# Side-chain changes in a nanobody against a Lymnaea stagnalis Spaetzle domain-containing protein

Target, a Spaetzle domain-containing protein from Lymnaea stagnalis: MECCPSETHYIHPRAGISRGGWLLEIYRDERTMQKFYQTACKDDVRDQPCHYIKHEYQPASRCVQRFSYVYAFVRFFNVSENFRLDYIRVKSSCSCELDLTLQDEIELH

Starting nanobody, numbered sequentially along the chain: QVQLQESGGGLVQPGGSLRLSCAASGTISRLKTAGWYRQAPGKERELVASILSNGETFYAESVEGRFTISRDNVKNTLYLQMNSLKPEDTAMYYCRDEYSGSWGQGTQVTVSS

Modelled complex:
């Protein structure tokens, strides 16, 4: 019984997004494939109201895809650049978020 | 080398749509791995969407589900369909050929009521 159903898979991506917002090529060859454990919201769940919460809160709720960064052996797609370790973004969980921040942040001035 | 020209930007109301185009030209230029980046005032340029040579796509978290990148290999043109636009999407949008590192001059997208 999950408020935001998700799926977990190992993935072997050919590219990733850096912490700075750049597309990077992920190193691979016949013997080496970098794999990552990724947990994604199901397609019909992401950004939808959360399940199993009080009806009055559902309109202010949504299932949010969470991310983390992991080290990977990467480079820009420029073939003259050497591969290096850098962070790439991976999907890490799917969680329910209540947007009460707008209500809670009102007028703390 | 590769020359990139963006078009399709403009002023649009929140909730509206725009379609950006990026035409590639020059000596036998084929967009293989290419993408759209954006830069808002006072912020750093960031990836919006990219498409790999094999057709695999990547999206920034803030635009996933609303934007769709596509490529026409015959016209050598990259597209970005932007739906459900928000004021936060206001930025200069740049096309980039990832292998050459070439940029277009950009097209302004402004989302304002």
């Amino acid at each position: 019984m999950e408020c935001c159903p998700s799926e977990t898979h190992y993935i072997h991506p050919r590219a990733g997004i850096s912490r700075g917002g750049w597309l990077l090529e992920i190193y691979r060859d016949e013997r080496t494939m970098q794999k990552f454990y990724q947990t994604a919201c199901k397609d019909d769940v992401r950004d939808q109201p959360c399940h199993y919460i009080k009806h009055e809160y559902q309109p202010a709720s949504r299932c949010v895809q969470r991310f983390s960064y992991v080290y990977a052996f990467v480079r820009f797609f420029n073939v003259s650049e050497n591969f290096r370790l850098d962070y790439i973004r991976v999907k890490s969980s799917c969680s329910c978020e209540l947007d009460l921040t707008l209500q809670d942040e009102i007028e703390l001035h | 080398q590769v020359q990139l020209q963006e078009s399709g930007g403009g002023l649009v109301q929140p909730g509206g749509s725009l379609r950006l185009s990026c035409a590639a030209s020059g000596t036998i230029s084929r967009l293989k791995t290419a993408g759209w980046y954006r830069q808002a005032p006072g912020k750093e340029r960031e990836l919006v969407a990219s498409i790999l040579s094999n057709g695999e796509t990547f999206y920034a978290e803030s635009v996933e589900g609303r934007f769709t990148i596509s490529r026409d290999n015959v016209k050598n043109t990259l597209y970005l369909q932007m739906n459900s636009l928000k004021p936060e999407d206001t930025a200069m949008y740049y096309c980039r050929d990832e292998y050459s590192g070439s940029w277009g001059q950009g097209t302004q997208v402004t989302v304002s009521s």

All structures and binding effects described here were computed, and none was measured.

## I28F, N54S and Y99R

The first mutant changed one binder residue in each CDR. I28 had no stable contact, N54 grazed target R14, and Y99 lay against target F77. Introducing these changes was predicted to lower binding. F28 and S54 held no contact, while R99 left F77 and only brushed target N78. Losing the aromatic pairing may have mattered, although it was not tested separately.

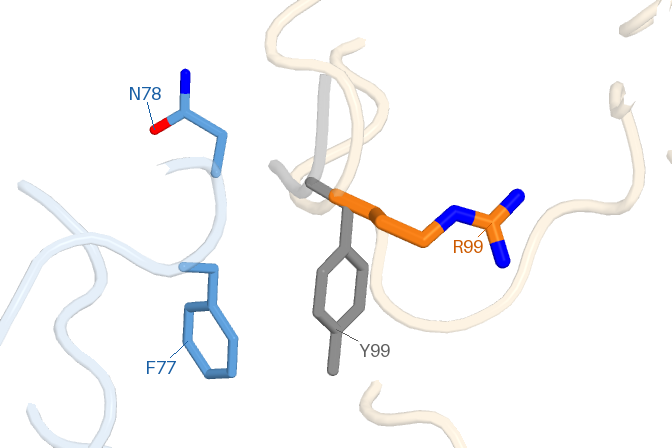
Y99R near target F77 and N78, with the old side chain gray, the new one orange and target residues blue. Here and below, any dashes link polar atoms that lie close in one sampled model; the discussion ignores those that don't recur across predictions.

## L52E, Y59H and E98Q

In the binder's CDR2, L52 packed against target R14 and A15, and the Y59 backbone hydrogen-bonded to target R89. In CDR3, E98 rested on target L23 and F77. What these changes did to predicted binding was weaken it greatly. No reliable pose emerged. Placing a charge at the position 52 packing site was one possible cause.

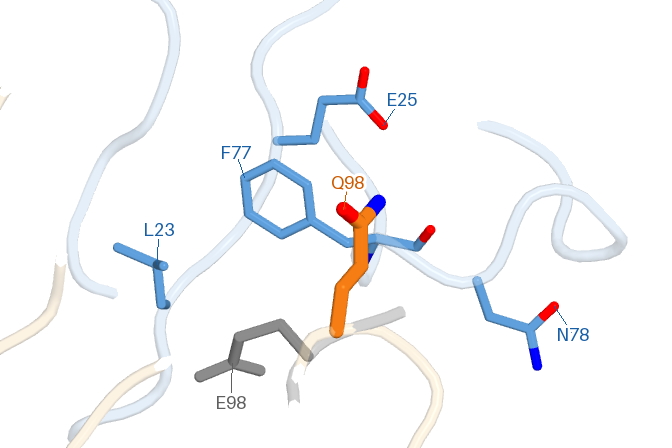
E98Q, laid onto the earlier design's pose, with target L23, E25, F77 and N78.

## N54K, F58T and E98I

Binder F58 in CDR2 covered target A15 and L23, and was replaced along with N54, near target R14, and E98, on L23 and F77. The combination was a large loss for computed binding. The complex could not be modelled confidently, so blame could not be assigned, though lysine might have repelled R14.

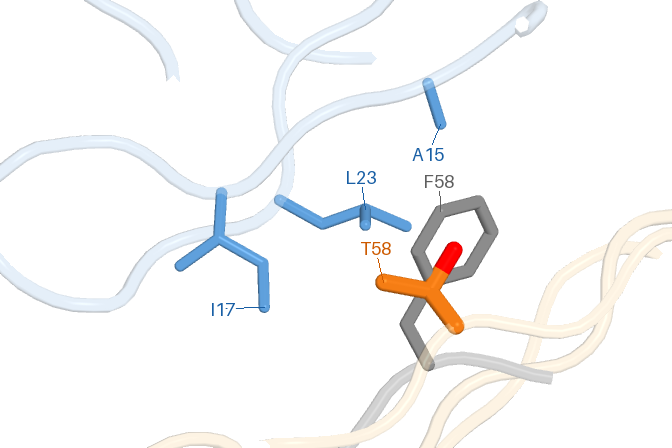
F58T with target A15, I17 and L23.

## N54D

This mutant put a negative charge on binder position 54, where asparagine had just reached target R14. The running best was predicted to remain the better binder. D54 did form a salt bridge with R14, so the contacts did not explain the decline. An exposed ion pair may not repay the cost of shedding water.

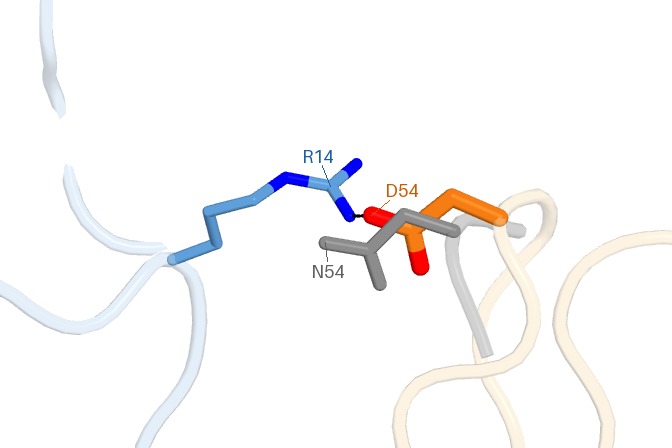
N54D with target R14.

## S50P, F58Q and Y59T

These CDR2 changes replaced binder S50, which touched target L23, F58, on A15 and L23, and Y59, bonded to R89. With them applied, modelled binding was sharply reduced. P50 still met L23 and T59 kept the backbone bond. Q58 hydrogen-bonded to the A15 backbone but gave up the ring's packing, and binder Y99 lost target F77. The new polar bond probably could not replace the lost nonpolar contact.

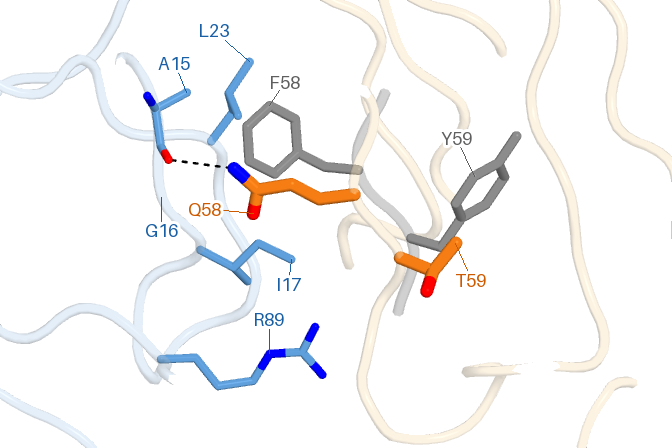
F58Q and Y59T with target A15, G16, I17, L23 and R89.

## S50Y, N54Y and Y59D

Tyrosines replaced binder S50, on target L23, and N54, near R14, while aspartate replaced Y59, the backbone partner of R89. After these changes, predicted affinity was much lower. No dependable pose was found. A tyrosine may have been too large for the space against L23.

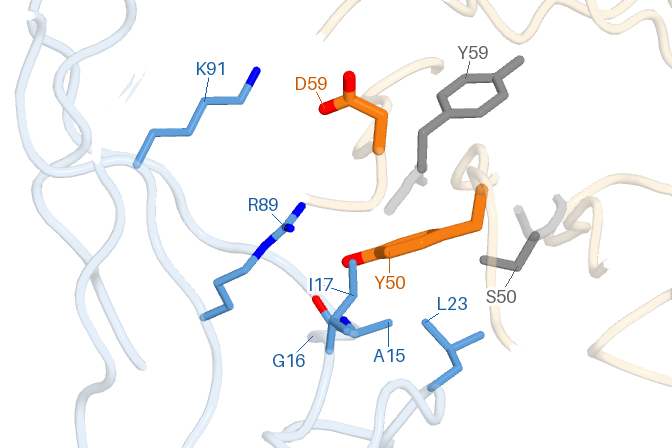
S50Y and Y59D with target A15, G16, I17, L23, R89 and K91.

## T33I

Binder T33 in CDR1 packed against target F77. Introducing the larger, nonpolar isoleucine was predicted to lower binding. I33 kept that contact, but binder Y99 lost its own, suggesting that extra bulk on one side of F77 displaced a partner on another.

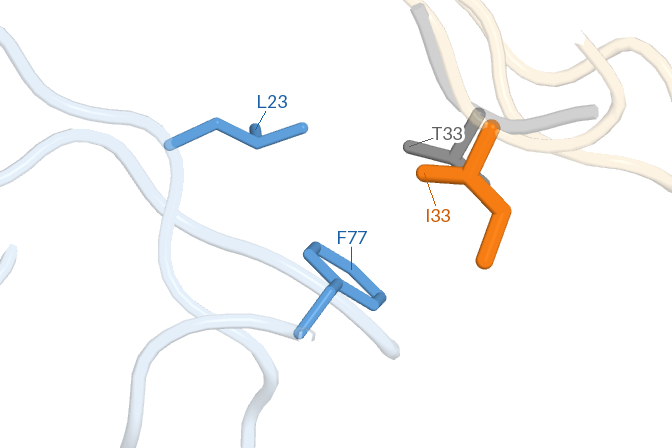
T33I with target L23 and F77.

## S50V

Here binder S50, which sat against target L23, was changed alone. The computed effect was to weaken binding severely, leaving no credible pose. Valine would ordinarily suit a leucine neighbour, so the site probably lacked room for branching or depended on the serine hydroxyl.

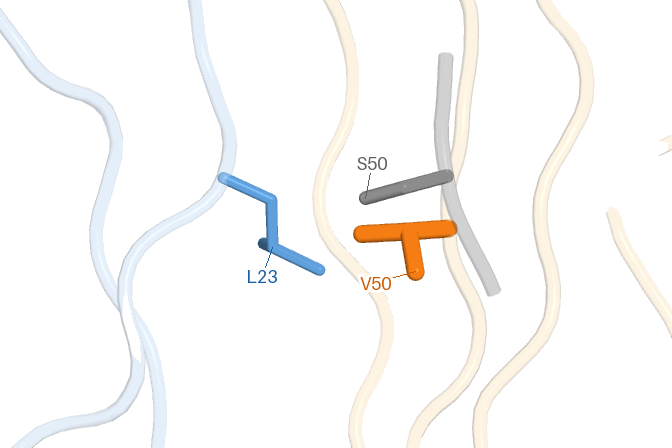
S50V with target L23.

## E56F

Binder E56 in CDR2 had no lasting contact with the target. Replacing it with phenylalanine was a major loss for predicted binding. The mutant had no trustworthy pose, and no lost contact accounted for this. The acid may have contributed longer-range attraction or helped maintain the loop's shape.

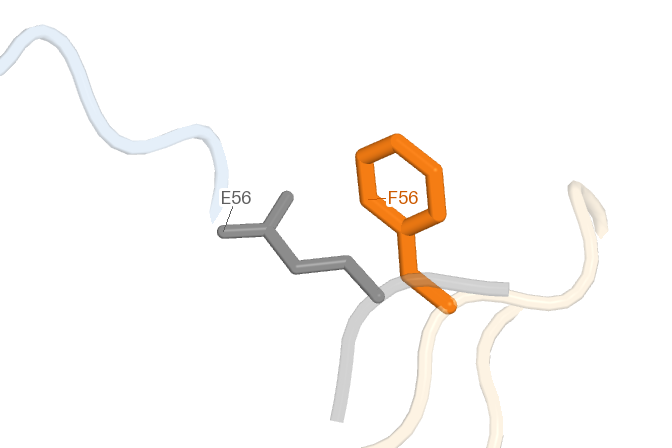
E56F, with no target residue close enough to be drawn.

## E98Y

Tyrosine replaced binder E98, which lay across target L23 and F77. In the prediction, the running best stayed ahead. Y98 touched both residues, and binder E56 gained a hydrogen bond to the target R14 backbone. However, binder L47 and S50 both lost L23, and L47 lost its backbone bond to target G21. The ring appeared to shift the nanobody at the expense of these contacts.

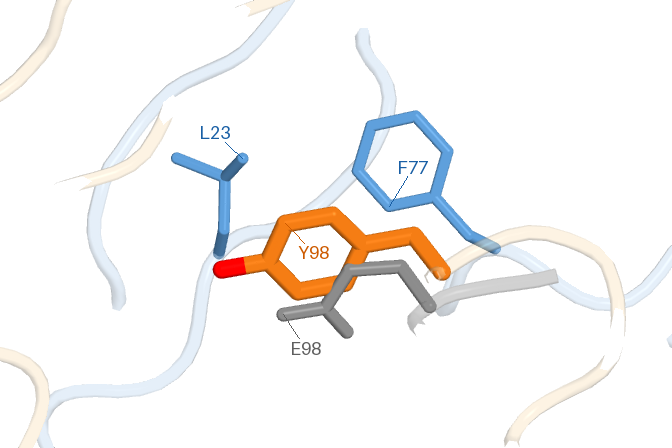
E98Y with target L23 and F77.

## S50T, L52Q and F58L

This mutant altered the binder's CDR2 surface facing target L23 (S50 and F58), A15 (L52 and F58) and R14 (L52). With these changes applied, expected binding fell steeply. The pose was uncertain. Threonine branches as valine does and may have crowded position 50 despite keeping a hydroxyl, but the other changes could also have been responsible.

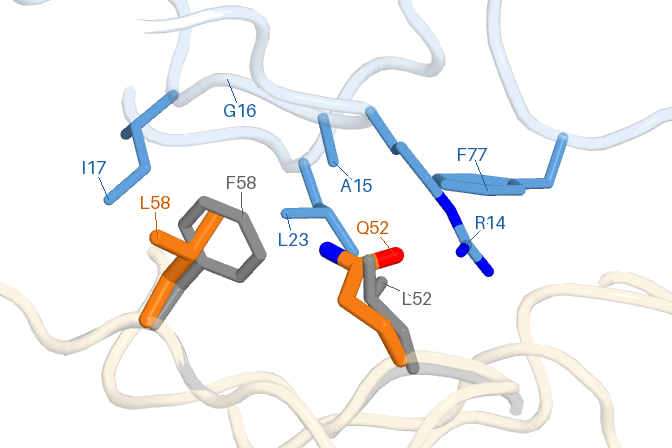
L52Q and F58L, laid onto the earlier design's pose, with target R14, A15, G16, I17, L23 and F77.

## S53G, E56F and Y99E

Binder S53 and E56 in CDR2 made no steady contact, whereas Y99 packed against target F77. After all three were replaced, computed affinity was far lower, and no convincing complex formed. E56F had done this alone, so little could be concluded about its companions.

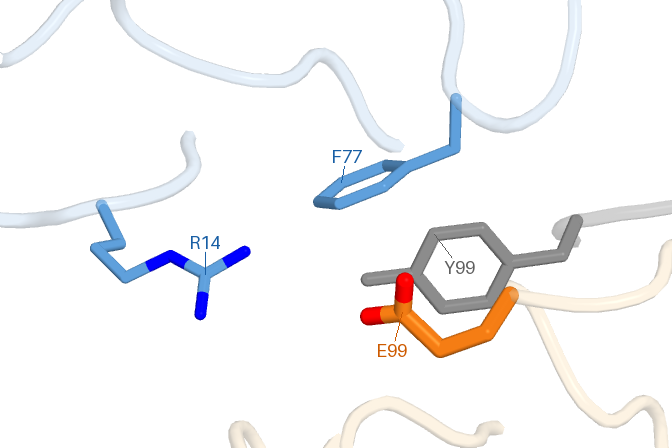
Y99E with target R14 and F77.

## Y99W

This change enlarged the binder ring lying against target F77. Introducing it was predicted to lower binding. W99 left F77 and only skimmed target V79. Since arginine had also lost F77, the site seemed to need the particular fit of tyrosine, and aromatic character alone was insufficient.

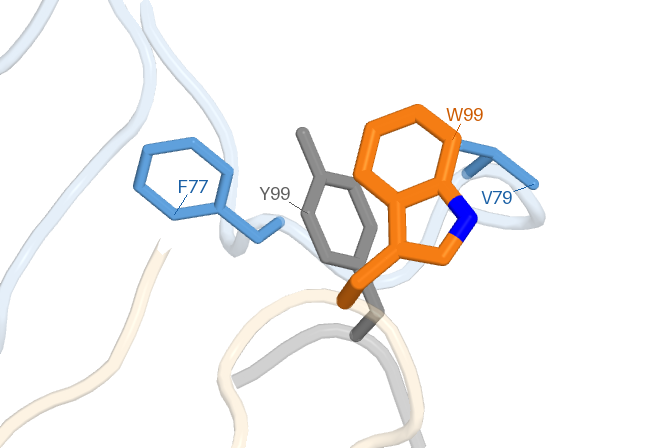
Y99W with target F77 and V79.

## E56D, F58V and E98N

Three binder side chains were shortened: E56, which had no stable partner, F58, on target A15 and L23, and E98, on L23 and F77. Together the changes strengthened predicted binding, and this mutant became the running best. D56 lightly touched target R14, V58 packed against I17 and L23, and N98 kept only F77. Framework residue E64 of the binder lost its salt bridge to target R46. Valine may have fitted the two aliphatic target residues better than the ring had, although its contribution was not isolated.

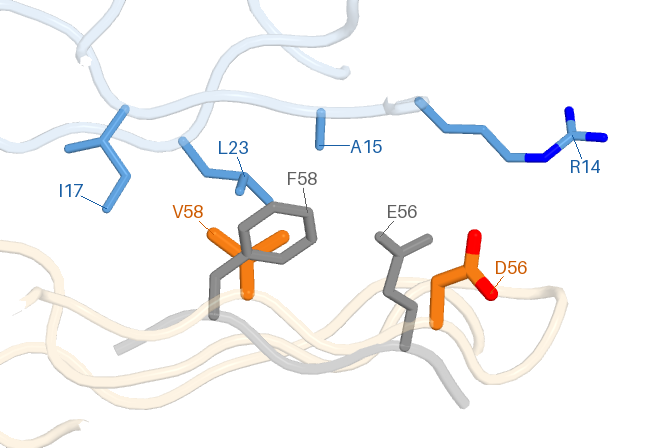
F58V and E56D with target R14, A15, I17 and L23.

## N98L

In the new running best, binder N98 contacted target F77. Substituting leucine was a heavy loss for modelled binding. L98 still touched F77, but binder S50 lost target L23, as it had with Y98. A bulky hydrophobic group here seemed to disturb the neighbouring packing.

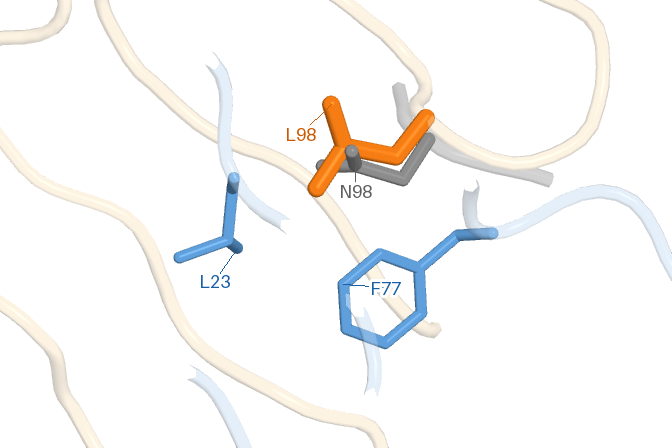
N98L with target L23 and F77.

## N54W

Binder N54, by now packed against target R14, was exchanged for tryptophan. The running best was expected to outperform this mutant. W54 reached both R14 and F77, but binder L52 lost R14. The ring may simply have displaced an existing contact.

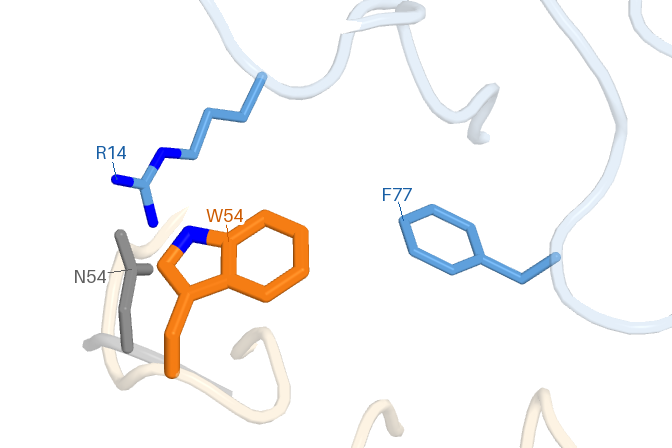
N54W with target R14 and F77.

## S50A, N54L and V58W

The replaced binder residues were S50, on target L23, N54, on R14, and V58, on I17 and L23. With these changes applied, predicted binding was greatly reduced. No pose could be assigned with confidence. Tryptophan may have overfilled position 58, though losing either polar side chain could have contributed.

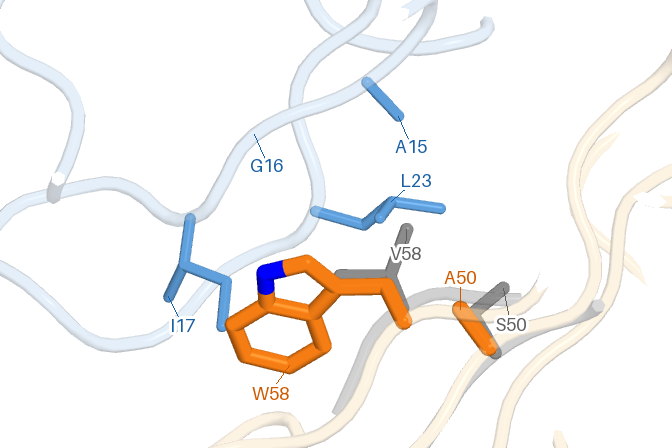
V58W and S50A, laid onto the earlier design's pose, with target A15, G16, I17 and L23.

## N98E

This change returned glutamate to binder position 98, where asparagine touched only target F77. Afterwards the computed affinity was higher, and the mutant became the running best, retaining D56 and V58. E98 again spanned L23 and F77, and binder R96 in CDR3 gained packing against target W22. Glutamate's slender chain probably reached both residues without crowding them. The earlier gain therefore seemed to have come from E56D, F58V or both, in spite of E98N.

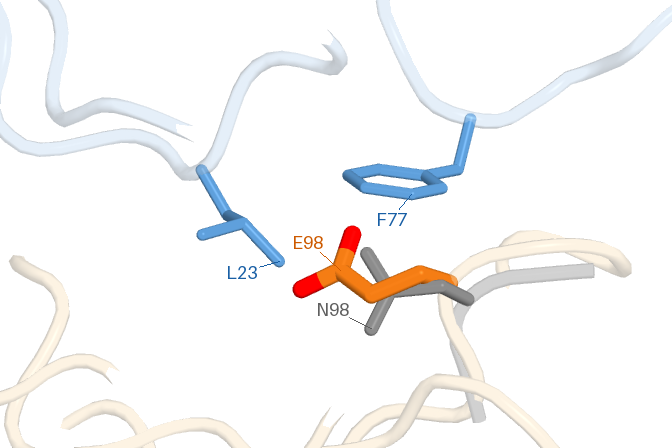
N98E with target L23 and F77.

## D56A, Y59F and R96Q

At this stage binder D56 formed a salt bridge with target R14, Y59 grazed I17, and R96 lay against W22. Introducing the three changes was predicted to lower binding drastically, with no reliable pose. Removing the acid and the arginine's contact with the indole ring were both plausible causes, but they were not separated.

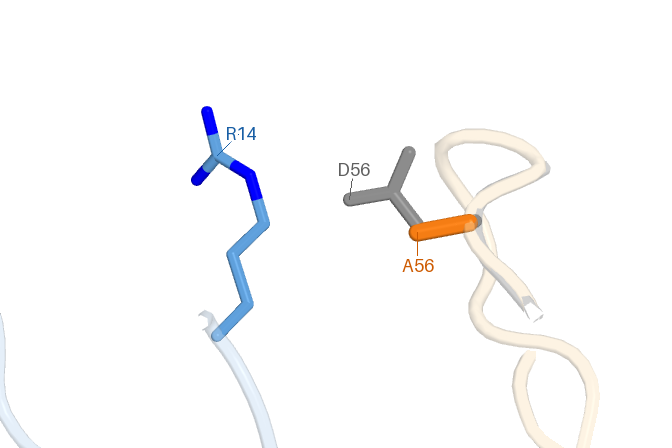
D56A, laid onto the earlier design's pose, with target R14.

## What the predictions favored

The best design differed from the start only by E56D and F58V, yet had a confidently modelled interface and far better predicted binding.

Final sequence: QVQLQESGGGLVQPGGSLRLSCAASGTISRLKTAGWYRQAPGKERELVASILSNGDTVYAESVEGRFTISRDNVKNTLYLQMNSLKPEDTAMYYCRDEYSGSWGQGTQVTVSS

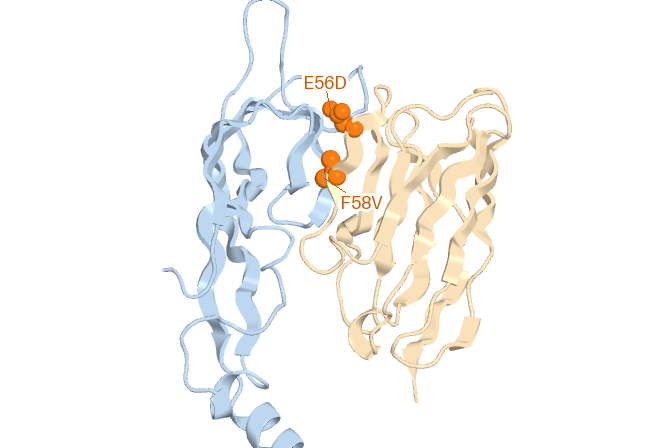
The final complex, with the target pale blue, the binder pale orange and side chains differing from the start as orange spheres.

The predictions favored close, uncrowded packing around target L23 and F77. Binder L47 and V58 supplied aliphatic contacts to I17 and L23, with a small serine at 50 beside L23 and L52 against R14 and A15. Target F77 was best served by threonine at 33, glutamate at 98 and tyrosine at 99. Binder Y37, R96 and W103 packed against target W22, while Y37 and L47 hydrogen-bonded to the backbones of L23 and G21, respectively. Of these, the framework residues were never varied.

Acidic binder residues met the target's basic side chains, with D56 pairing with R14, E61 with R89 and E64 with K91. Placement mattered, since an aspartate at 54 also paired with R14 but did worse than asparagine.

The changes to avoid were mainly larger or more hydrophobic side chains at binder positions 33, 50, 54, 56, 98 and 99. The models favored preserving the existing fit over adding a contact that disturbed its neighbours.